Scientist: The target is a Methanosarcinales protein containing an ATP-dependent DNA helicase Hel308-like domain: MSEVKTAVLLLEWISESKEDNITSRFNIGPGDIRAQADTAQWLMHSTARIFAYLGSEQAGFAQELVERISYGAAKELLPIIKIKGIGRVRARKLYNAGYKDIEAIRMAEFKALADIIGPKIAANTLRQLGIDIDEKSSDFTENIKAQQNLEDF

The starting design is an 81-residue minibinder: MVEEAIDELDEFFRELASEDDPEVKFLRFVSGDDISLVDELIDKLEELEENFDEDVDEDIKEEIRIILRNWRRYRRRLRRR

Structure prediction before any mutation:
Amino acid sequence: MSEVKTAVLLLEWISESKEDNITSRFNIGPGDIRAQADTAQWLMHSTARIFAYLGSEQAGFAQELVERISYGAAKELLPIIKIKGIGRVRARKLYNAGYKDIEAIRMAEFKALADIIGPKIAANTLRQLGIDIDEKSSDFTENIKAQQNLEDF
Amino acid sequence: MVEEAIDELDEFFRELASEDDPEVKFLRFVSGDDISLVDELIDKLEELEENFDEDVDEDIKEEIRIILRNWRRYRRRLRRR
């Protein structure tokens, strides 16, 4: 792998370029992307800590960049990409369908989410957000639409 | 004085963030593609550490020392490439 262009590789990564395009362009494996991202994330986190000490107005930018490096995603995906099982590809699909934050996902019809990310991932996603889902129930959509469990929020 | 060292460190990062492409500049910084920026950060952190006074929280002093040690280790790895 050419080390000269590591910053360009990372820029592609946080700009949501497909992994296959990155591995082909830079003649590397997917594990190499992760290795470069892990190192950069660690150093950027160190930078964010310095900003916190300084009271710098740049602290938010630095913390955001740490997360973008960790997930390989654009800024707008960060509210939803933290859900376990939702990676950069699924987060982009949800965002483009209008589910731009946790609240939008929590209020979604189960069938609508399942059509985007699959029924198992949709059910797991809603369970993480406090929605009780039975995947085998014929009433999935009706149960989700009716009411949220208030004790979870 | 510690304030002057703080101001210099703050100016270093403001310059990184002031470019048309701040993402690119920070990525070059944390990727090691621009070792002169790593050298400059270490110089600024060393100046800060040398100028710590009684008013600086001991937990903050320790964190800065750890950060400085880690960046020095990283710079040694870059120079071996």
């Amino acid at each position: 792998m050419s080390e000269v262009k590591t910053a360009v590789l990372l820029l592609e990564w946080i700009s949501e370029s497909k992994e296959d395009n990155i591995t082909s362009r830079f003649n590397i494996g997917p594990g190499d992307i992760r290795a470069q991202a892990d190192t950069a994330q660690w150093l950027m986190h160190s930078t964010a800590r310095i900003f916190a000490y300084l009271g710098s107005e740049q602290a938010g930018f630095a913390q955001e960049l740490v997360e973008r490096i960790s997930y390989g995603a654009a800024k707008e995906l960060l509210p939803i990409i933290k859900i376990k099982g939702i990676g950069r590809v699924r987060a982009r699909k949800l965002y483009n369908a209008g589910y731009k934050d946790i609240e939008a996902i929590r209020m979604a019809e189960f069938k609508a989410l399942a059509d985007i990310i699959g029924p198992k991932i949709a059910a797991n996603t809603l369970r993480q957000l406090g929605i009780d889902i039975d995947e085998k129930s014929s009433d999935f959509t009706e149960n989700i639409k009716a009411q949220q469990n208030l004790e979870d929020f | 004085m510690v304030e002057e060292a703080i101001d210099e460190l703050d100016e270093f990062f403001r310059e990184l963030a002031s470019e048309d492409d701040p993402e690119v500049k920070f990525l070059r910084f944390v990727s090691g593609d621009d070792i002169s920026l790593v050298d400059e950060l270490i110089d600024k952190l060393e100046e800060l550490e040398e100028n710590f006074d009684e008013d600086v929280d001991e937990d903050i002093k320790e964190e800065i020392r750890i950060i400085l040690r880690n960046w020095r280790r990283y710079r040694r790895r870059l120079r071996r490439r």

What does the site look like?

Colleague: It is a mostly helical surface. Binder helix 1 lies against target I50, F51 and L54, helix 2 meets target A7, L11, M44 and F61, and helix 4 runs along target W42, L43, R49 and Y53. All structures and outcomes here come from computation, not from measurement. Each mutant is made from, and compared with, the best design so far, called the reference.

Scientist: Binder L9 rests on target I50 and L54. What does L9F do?

Colleague: The modelled interface deteriorates. The ring keeps those partners and adds target F51, but binder I6 loses target Y53 and binder F13 loses target I50. The extra bulk probably displaces its neighbors on helix 1.

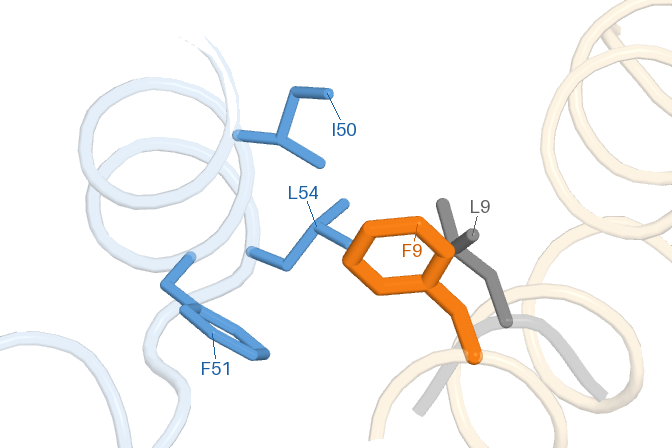
L9F beside target I50, F51 and L54, with the old side chain gray, the new one orange and target residues blue. These views use one predicted model apiece and draw its polar contacts as dashes; the text goes by what most predictions agree on, which may be fewer bonds.

Scientist: In helix 2, F26 sits among target M44, F51, F61 and L65. How about F26H?

Colleague: It is strongly disfavored by the calculation, and the binder can no longer be placed reliably. Histidine is smaller and more polar, likely a poor match for such an oily pocket.

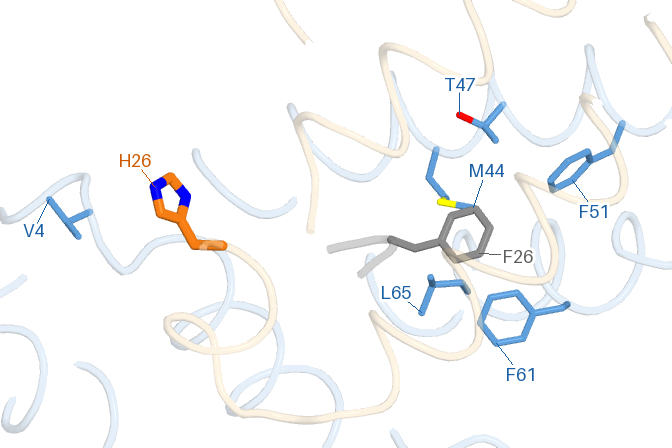
F26H overlaid on the reference pose, among target M44, F51, F61 and L65.

Scientist: L41 in helix 3 grazes target I50, and I60 in helix 4 leans on target Y53. What about L41E with I60M?

Colleague: The pair is predicted to be harmful. Both positions keep their contacts, while others shift, with binder L9 leaving target I50. A charge beside a nonpolar patch may be costly, but I can't separate the swaps.

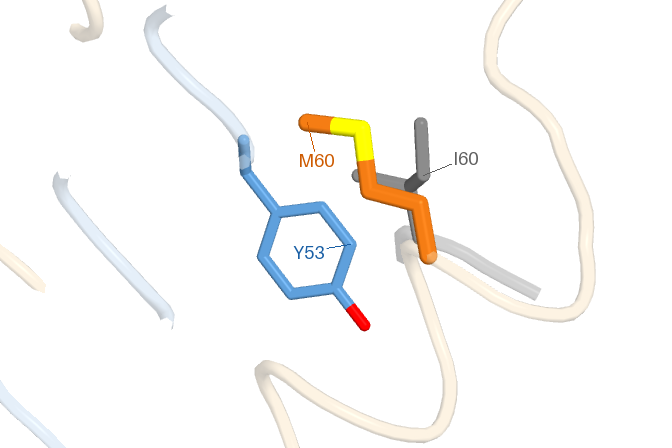
I60M next to target Y53.

Scientist: L27 contacts target A7, L10, L11 and I69, while loop residue D33 hydrogen-bonds to the backbone of target T6 and A7. Suppose we combine L27F and D33G?

Colleague: The modelled interface deteriorates sharply. F27 also reaches target I14, but G33 gives up those hydrogen bonds and only brushes target E3. Crowding by the ring or a looser loop could be responsible.

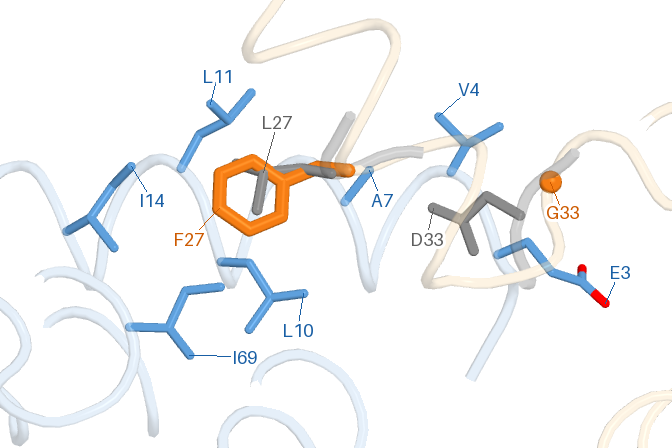
L27F and D33G with target E3, A7, L10, L11, I14 and I69.

Scientist: Take L9I with F13V. L9 touches target I50 and L54, and F13 covers target T47, I50 and F51.

Colleague: The calculation disfavors this mutant. I9 retains only target L54, and V13 meets target F51 and Q58. Neither reaches target I50, so thinner packing is a plausible cause. Beta-branched side chains also tend to suit helices less well.

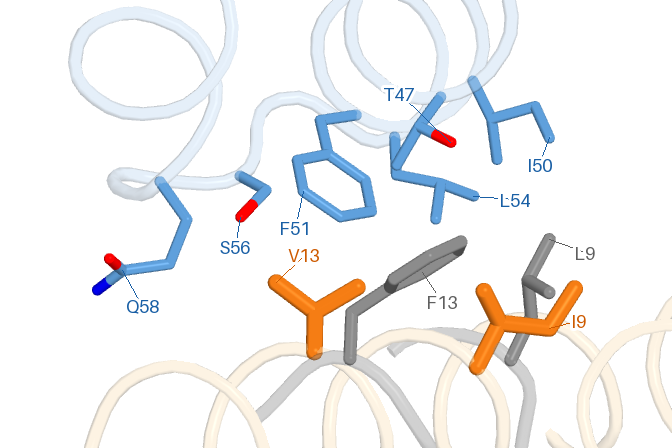
F13V and L9I facing target T47, I50, F51, L54 and Q58.

Scientist: A17 touches target Q58, and E63 forms a salt bridge with target R49. What happens with A17V and E63P?

Colleague: Together they are predicted to be harmful. V17 stays on target Q58, while P63 meets target Y53 and the salt bridge disappears. Proline may also strain helix 4, though valine could share the blame.

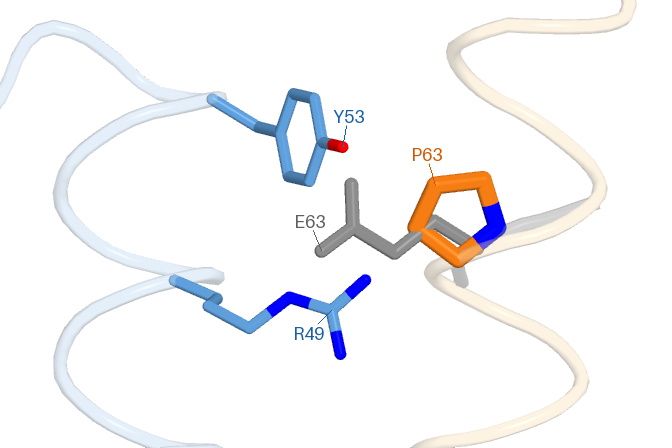
E63P near target R49 and Y53.

Scientist: And V30L with I60L? V30 nestles against target A40, L43 and M44, and I60 against target Y53.

Colleague: The modelled interface deteriorates. L60 keeps its partner, but L30 loses target A40, and binder L45 comes off target I50. Leucine's shape may fit less well at either position.

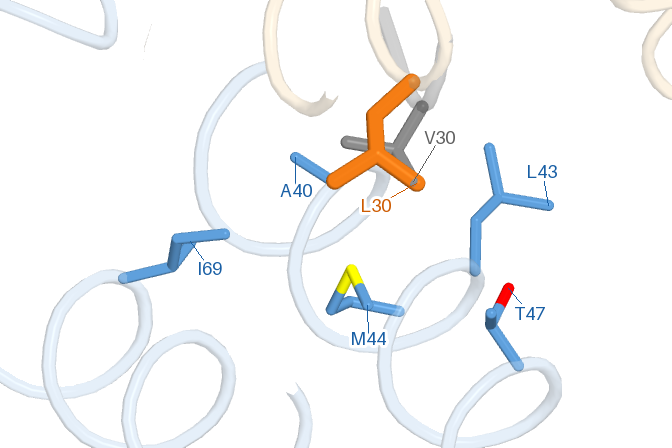
V30L among target A40, L43, M44, T47 and I69.

Scientist: F52, in a binder loop, only skims target Y53. How does F52R fare?

Colleague: It is disfavored by the calculation. Arginine finds no lasting partner on the target, and binder I6 loses target Y53. Perhaps the phenylalanine helps organize this end of the binder.

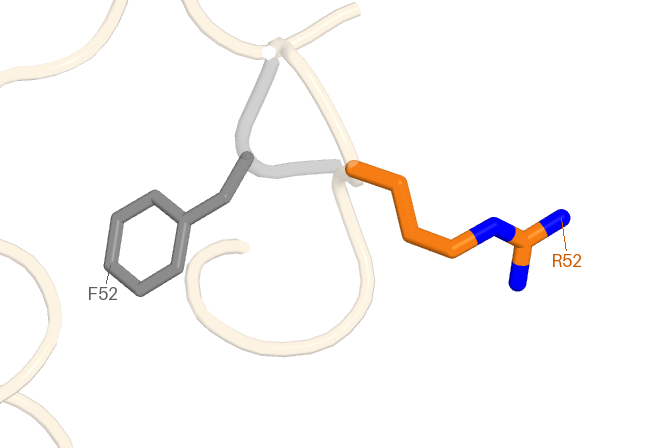
F52R, with the old binder overlaid on the new pose.

Scientist: Back to L41, with its glancing contact to target I50. What does L41F do?

Colleague: The modelled interface improves, and this mutant becomes the reference. F41 itself only brushes target T47. Elsewhere, binder R14 gains a salt bridge to target E57, and binder I64 and I67 pick up target Y53 and S46, respectively, although binder V30 and L45 lose target A40 and I50. The ring may work indirectly, adjusting how the binder's helices sit together.

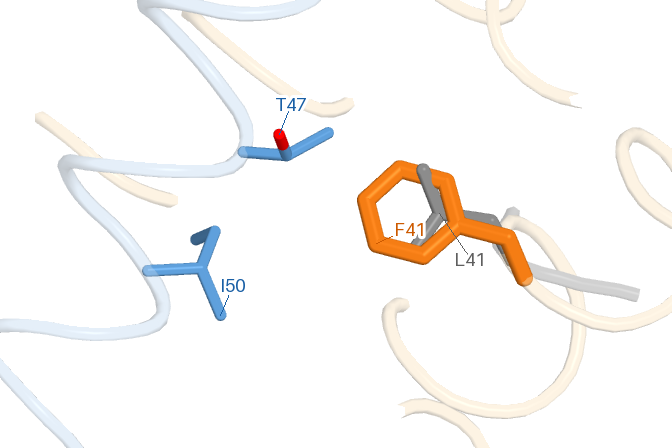
L41F beside target T47 and I50.

Scientist: What about L9I with L27K? L9 lies on target I50 and L54, and L27 on target A7, L10, L11 and I69.

Colleague: That is predicted to be very harmful, and no dependable bound arrangement emerges. Burying lysine's charge among nonpolar residues is my main suspect, but L9I may contribute.

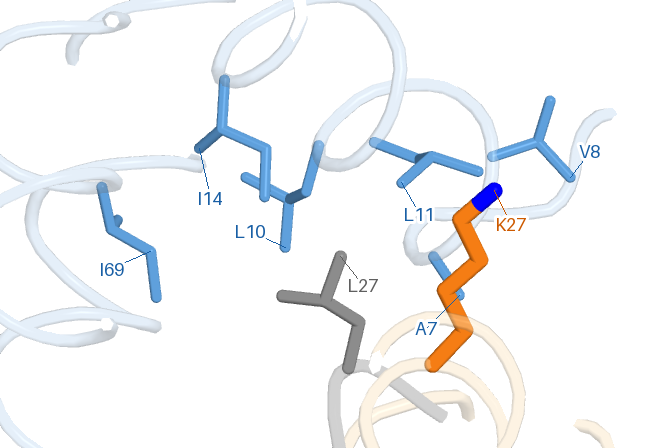
L27K overlaid on the reference pose, near target A7, L10, L11 and I69.

Scientist: A17 sits against target Q58. How does A17Q do?

Colleague: The calculation disfavors it, even though Q17 keeps that contact and adds a hydrogen bond to target Q58. The contacts don't explain the result. In general, a hydrogen bond may gain little when water could supply it instead.

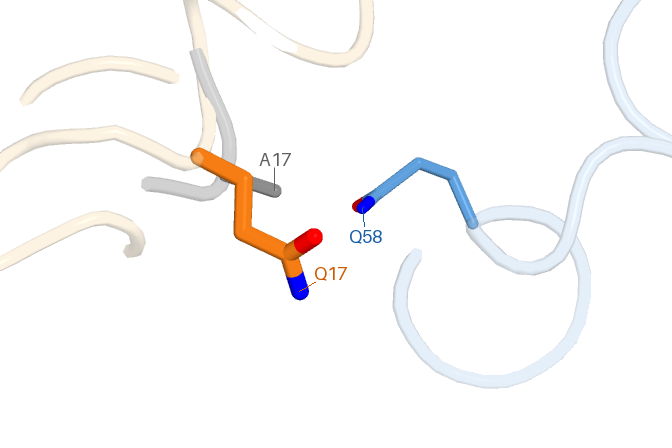
A17Q alongside target Q58.

Scientist: In helix 4, N70 touches target W42, and R72 has no consistent target contact. What comes of N70D with R72Q?

Colleague: The pair is predicted to be helpful, and both swaps join L41F in the reference. D70 still lies on target W42 and Q72 stays unengaged, so contacts offer no explanation. Both swaps make an arginine-rich helix less positive, which might ease repulsion, but neither can be credited alone.

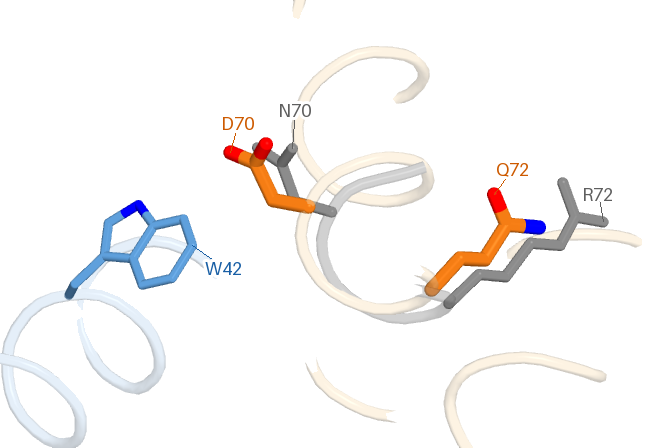
N70D and R72Q with target W42.

Scientist: Now S31 rests on target T6, and F41 just reaches target I50. What of S31Q plus F41N?

Colleague: The modelled interface deteriorates severely, leaving the binder's placement uncertain. Glutamine may be too long for position 31, or asparagine may remove nonpolar support at 41. The latter would fit the earlier mutant containing L41E.

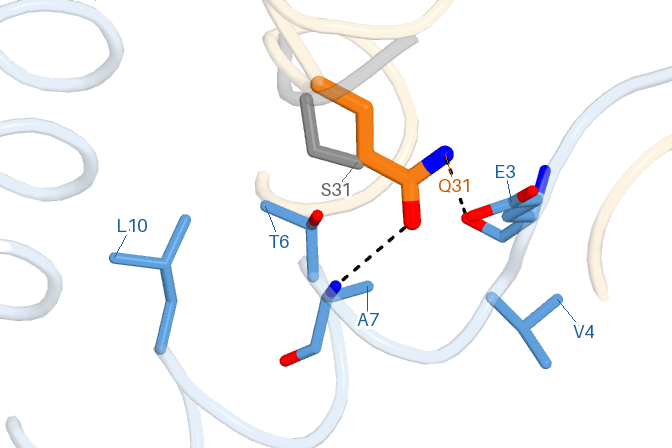
S31Q near target E3, V4, T6, A7 and L10.

Scientist: I67 presses against target S46 and I50. And I67T?

Colleague: It is predicted to be harmful. Threonine keeps both partners, but binder I6 and L48 lose target Y53, and binder L9 loses target I50. A smaller, more polar side chain probably supports the surrounding packing less well.

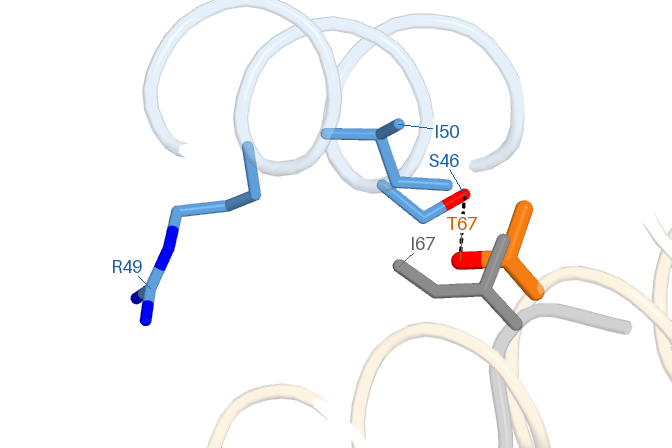
I67T beside target S46, R49 and I50.

Scientist: What does F26W do where F26 meets target M44, F51, F61 and L65?

Colleague: This swap is disfavored by the calculation. Tryptophan holds those contacts and adds target A62, yet binder L9 and F13 both lose target I50. Taken with F26H, that suggests a pocket suited to a nonpolar ring of phenylalanine's size.

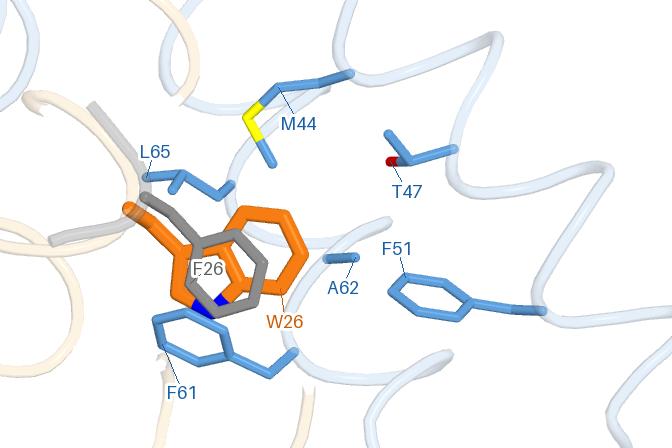
F26W among target M44, F51, F61, A62 and L65.

Scientist: Consider V2I with V30F. V2 lightly touches target Y53, and V30 now sits on target L43 and M44.

Colleague: The modelled interface deteriorates greatly. I2 remains marginal. F30 adds target T47, but binder F26 loses target M44 and binder F13 loses target I50. The new ring may crowd its neighbors, though its effect isn't isolated.

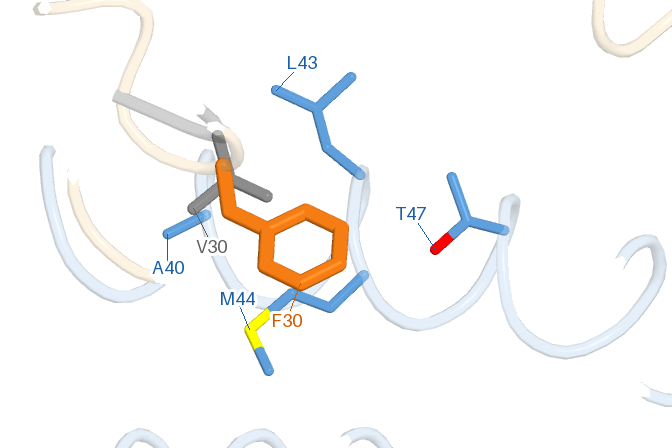
V30F with target A40, L43, M44 and T47.

Scientist: E47 in helix 3 has no stable contact with the target. How about E47N?

Colleague: It is predicted to be harmless, with no real gain, so the reference stands. N47 is equally uninvolved, which probably explains the tolerance, although binder L48 slips off target Y53.

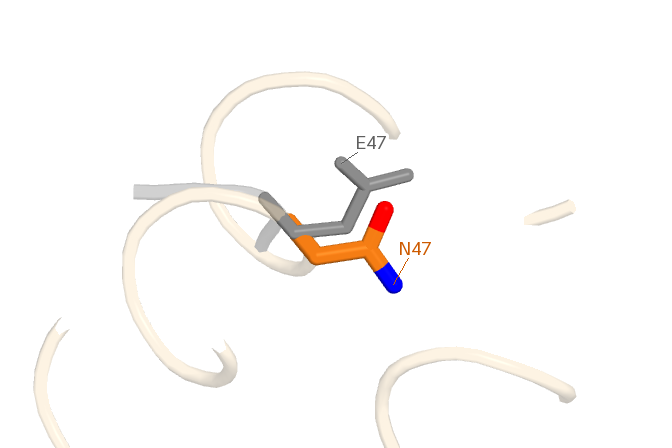
E47N, with no target residue close enough to show.

Scientist: D33 now lies against target E3, V4, T6 and A7, hydrogen-bonding to the backbone at V4, T6 and A7. What does D33S do?

Colleague: The modelled interface neither improves nor deteriorates appreciably, and the reference keeps D33. Serine touches only target E3 and loses the hydrogen bonds, while binder S31 replaces R28 on target A7. Those bonds seem dispensable, so their loss alone probably doesn't explain the result for L27F with D33G.

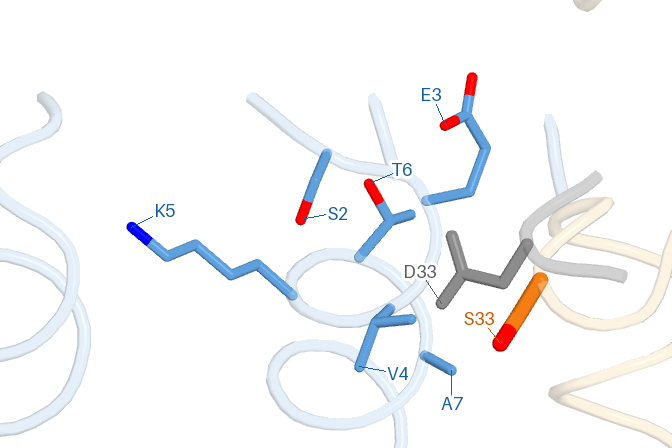
D33S beside target S2 through A7.

Scientist: Loop residue G32 has no regular target partner, and D70 touches target W42. What about G32R with D70W?

Colleague: The calculation strongly disfavors them. R32 grazes target Q36 and W70 stays on target W42, so the contacts say little about why. Lost loop flexibility, added bulk or a more positive charge could each matter.

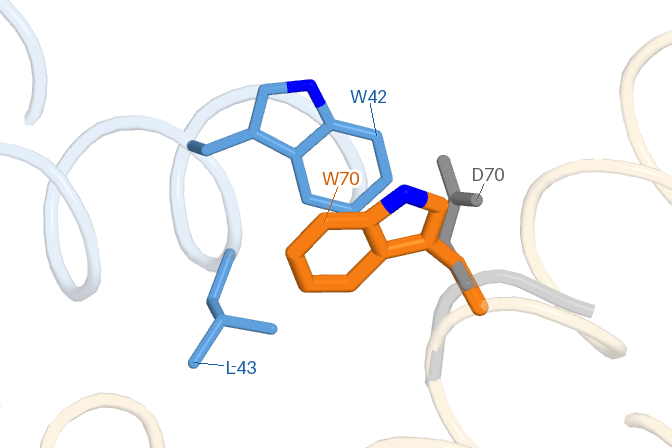
D70W next to target W42 and L43.

Scientist: Which design comes out best overall?

Colleague: The one carrying L41F, N70D and R72Q, which the calculation strongly favors over the start and whose interface is predicted with confidence: MVEEAIDELDEFFRELASEDDPEVKFLRFVSGDDISLVDEFIDKLEELEENFDEDVDEDIKEEIRIILRDWQRYRRRLRRR

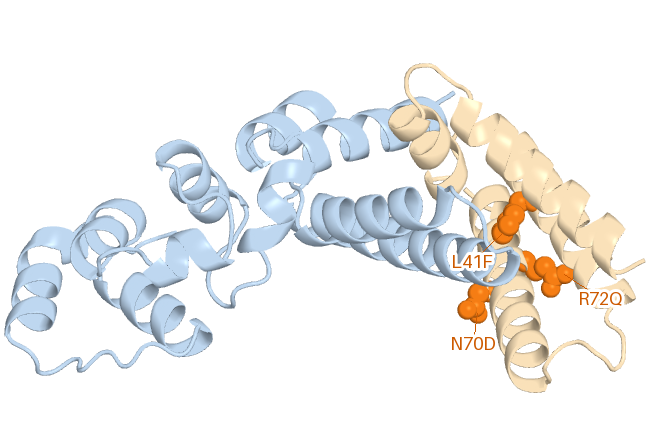
The final complex, with the target pale blue, the binder pale orange, and L41F, N70D and R72Q as orange spheres.

Scientist: So what does this target want from a binder?

Colleague: The predictions favor a closely fitted nonpolar face. On helix 2, that means phenylalanine at 26 for the pocket of target M44, F51, F61 and L65, leucine at 27 against target A7, L10, L11 and I69, and compact valine at 30 on target L43 and M44. Binder L9, F13 and I67 surround target I50, while binder E63 pairs with target R49. The evidence is most direct at binder positions 9, 26 and 67, where swaps occur alone.

Behind that face, the predictions favor phenylalanine at binder 41 and 52, despite little direct contact, and the less positive combination of D70 and Q72. Binder 33 tolerates serine, and 47 asparagine.

They argue against polar or charged residues in the nonpolar patches, and against larger side chains where the fit is already close. An added contact can cost neighbors theirs, and an added hydrogen bond, as with A17Q, need not improve predicted binding.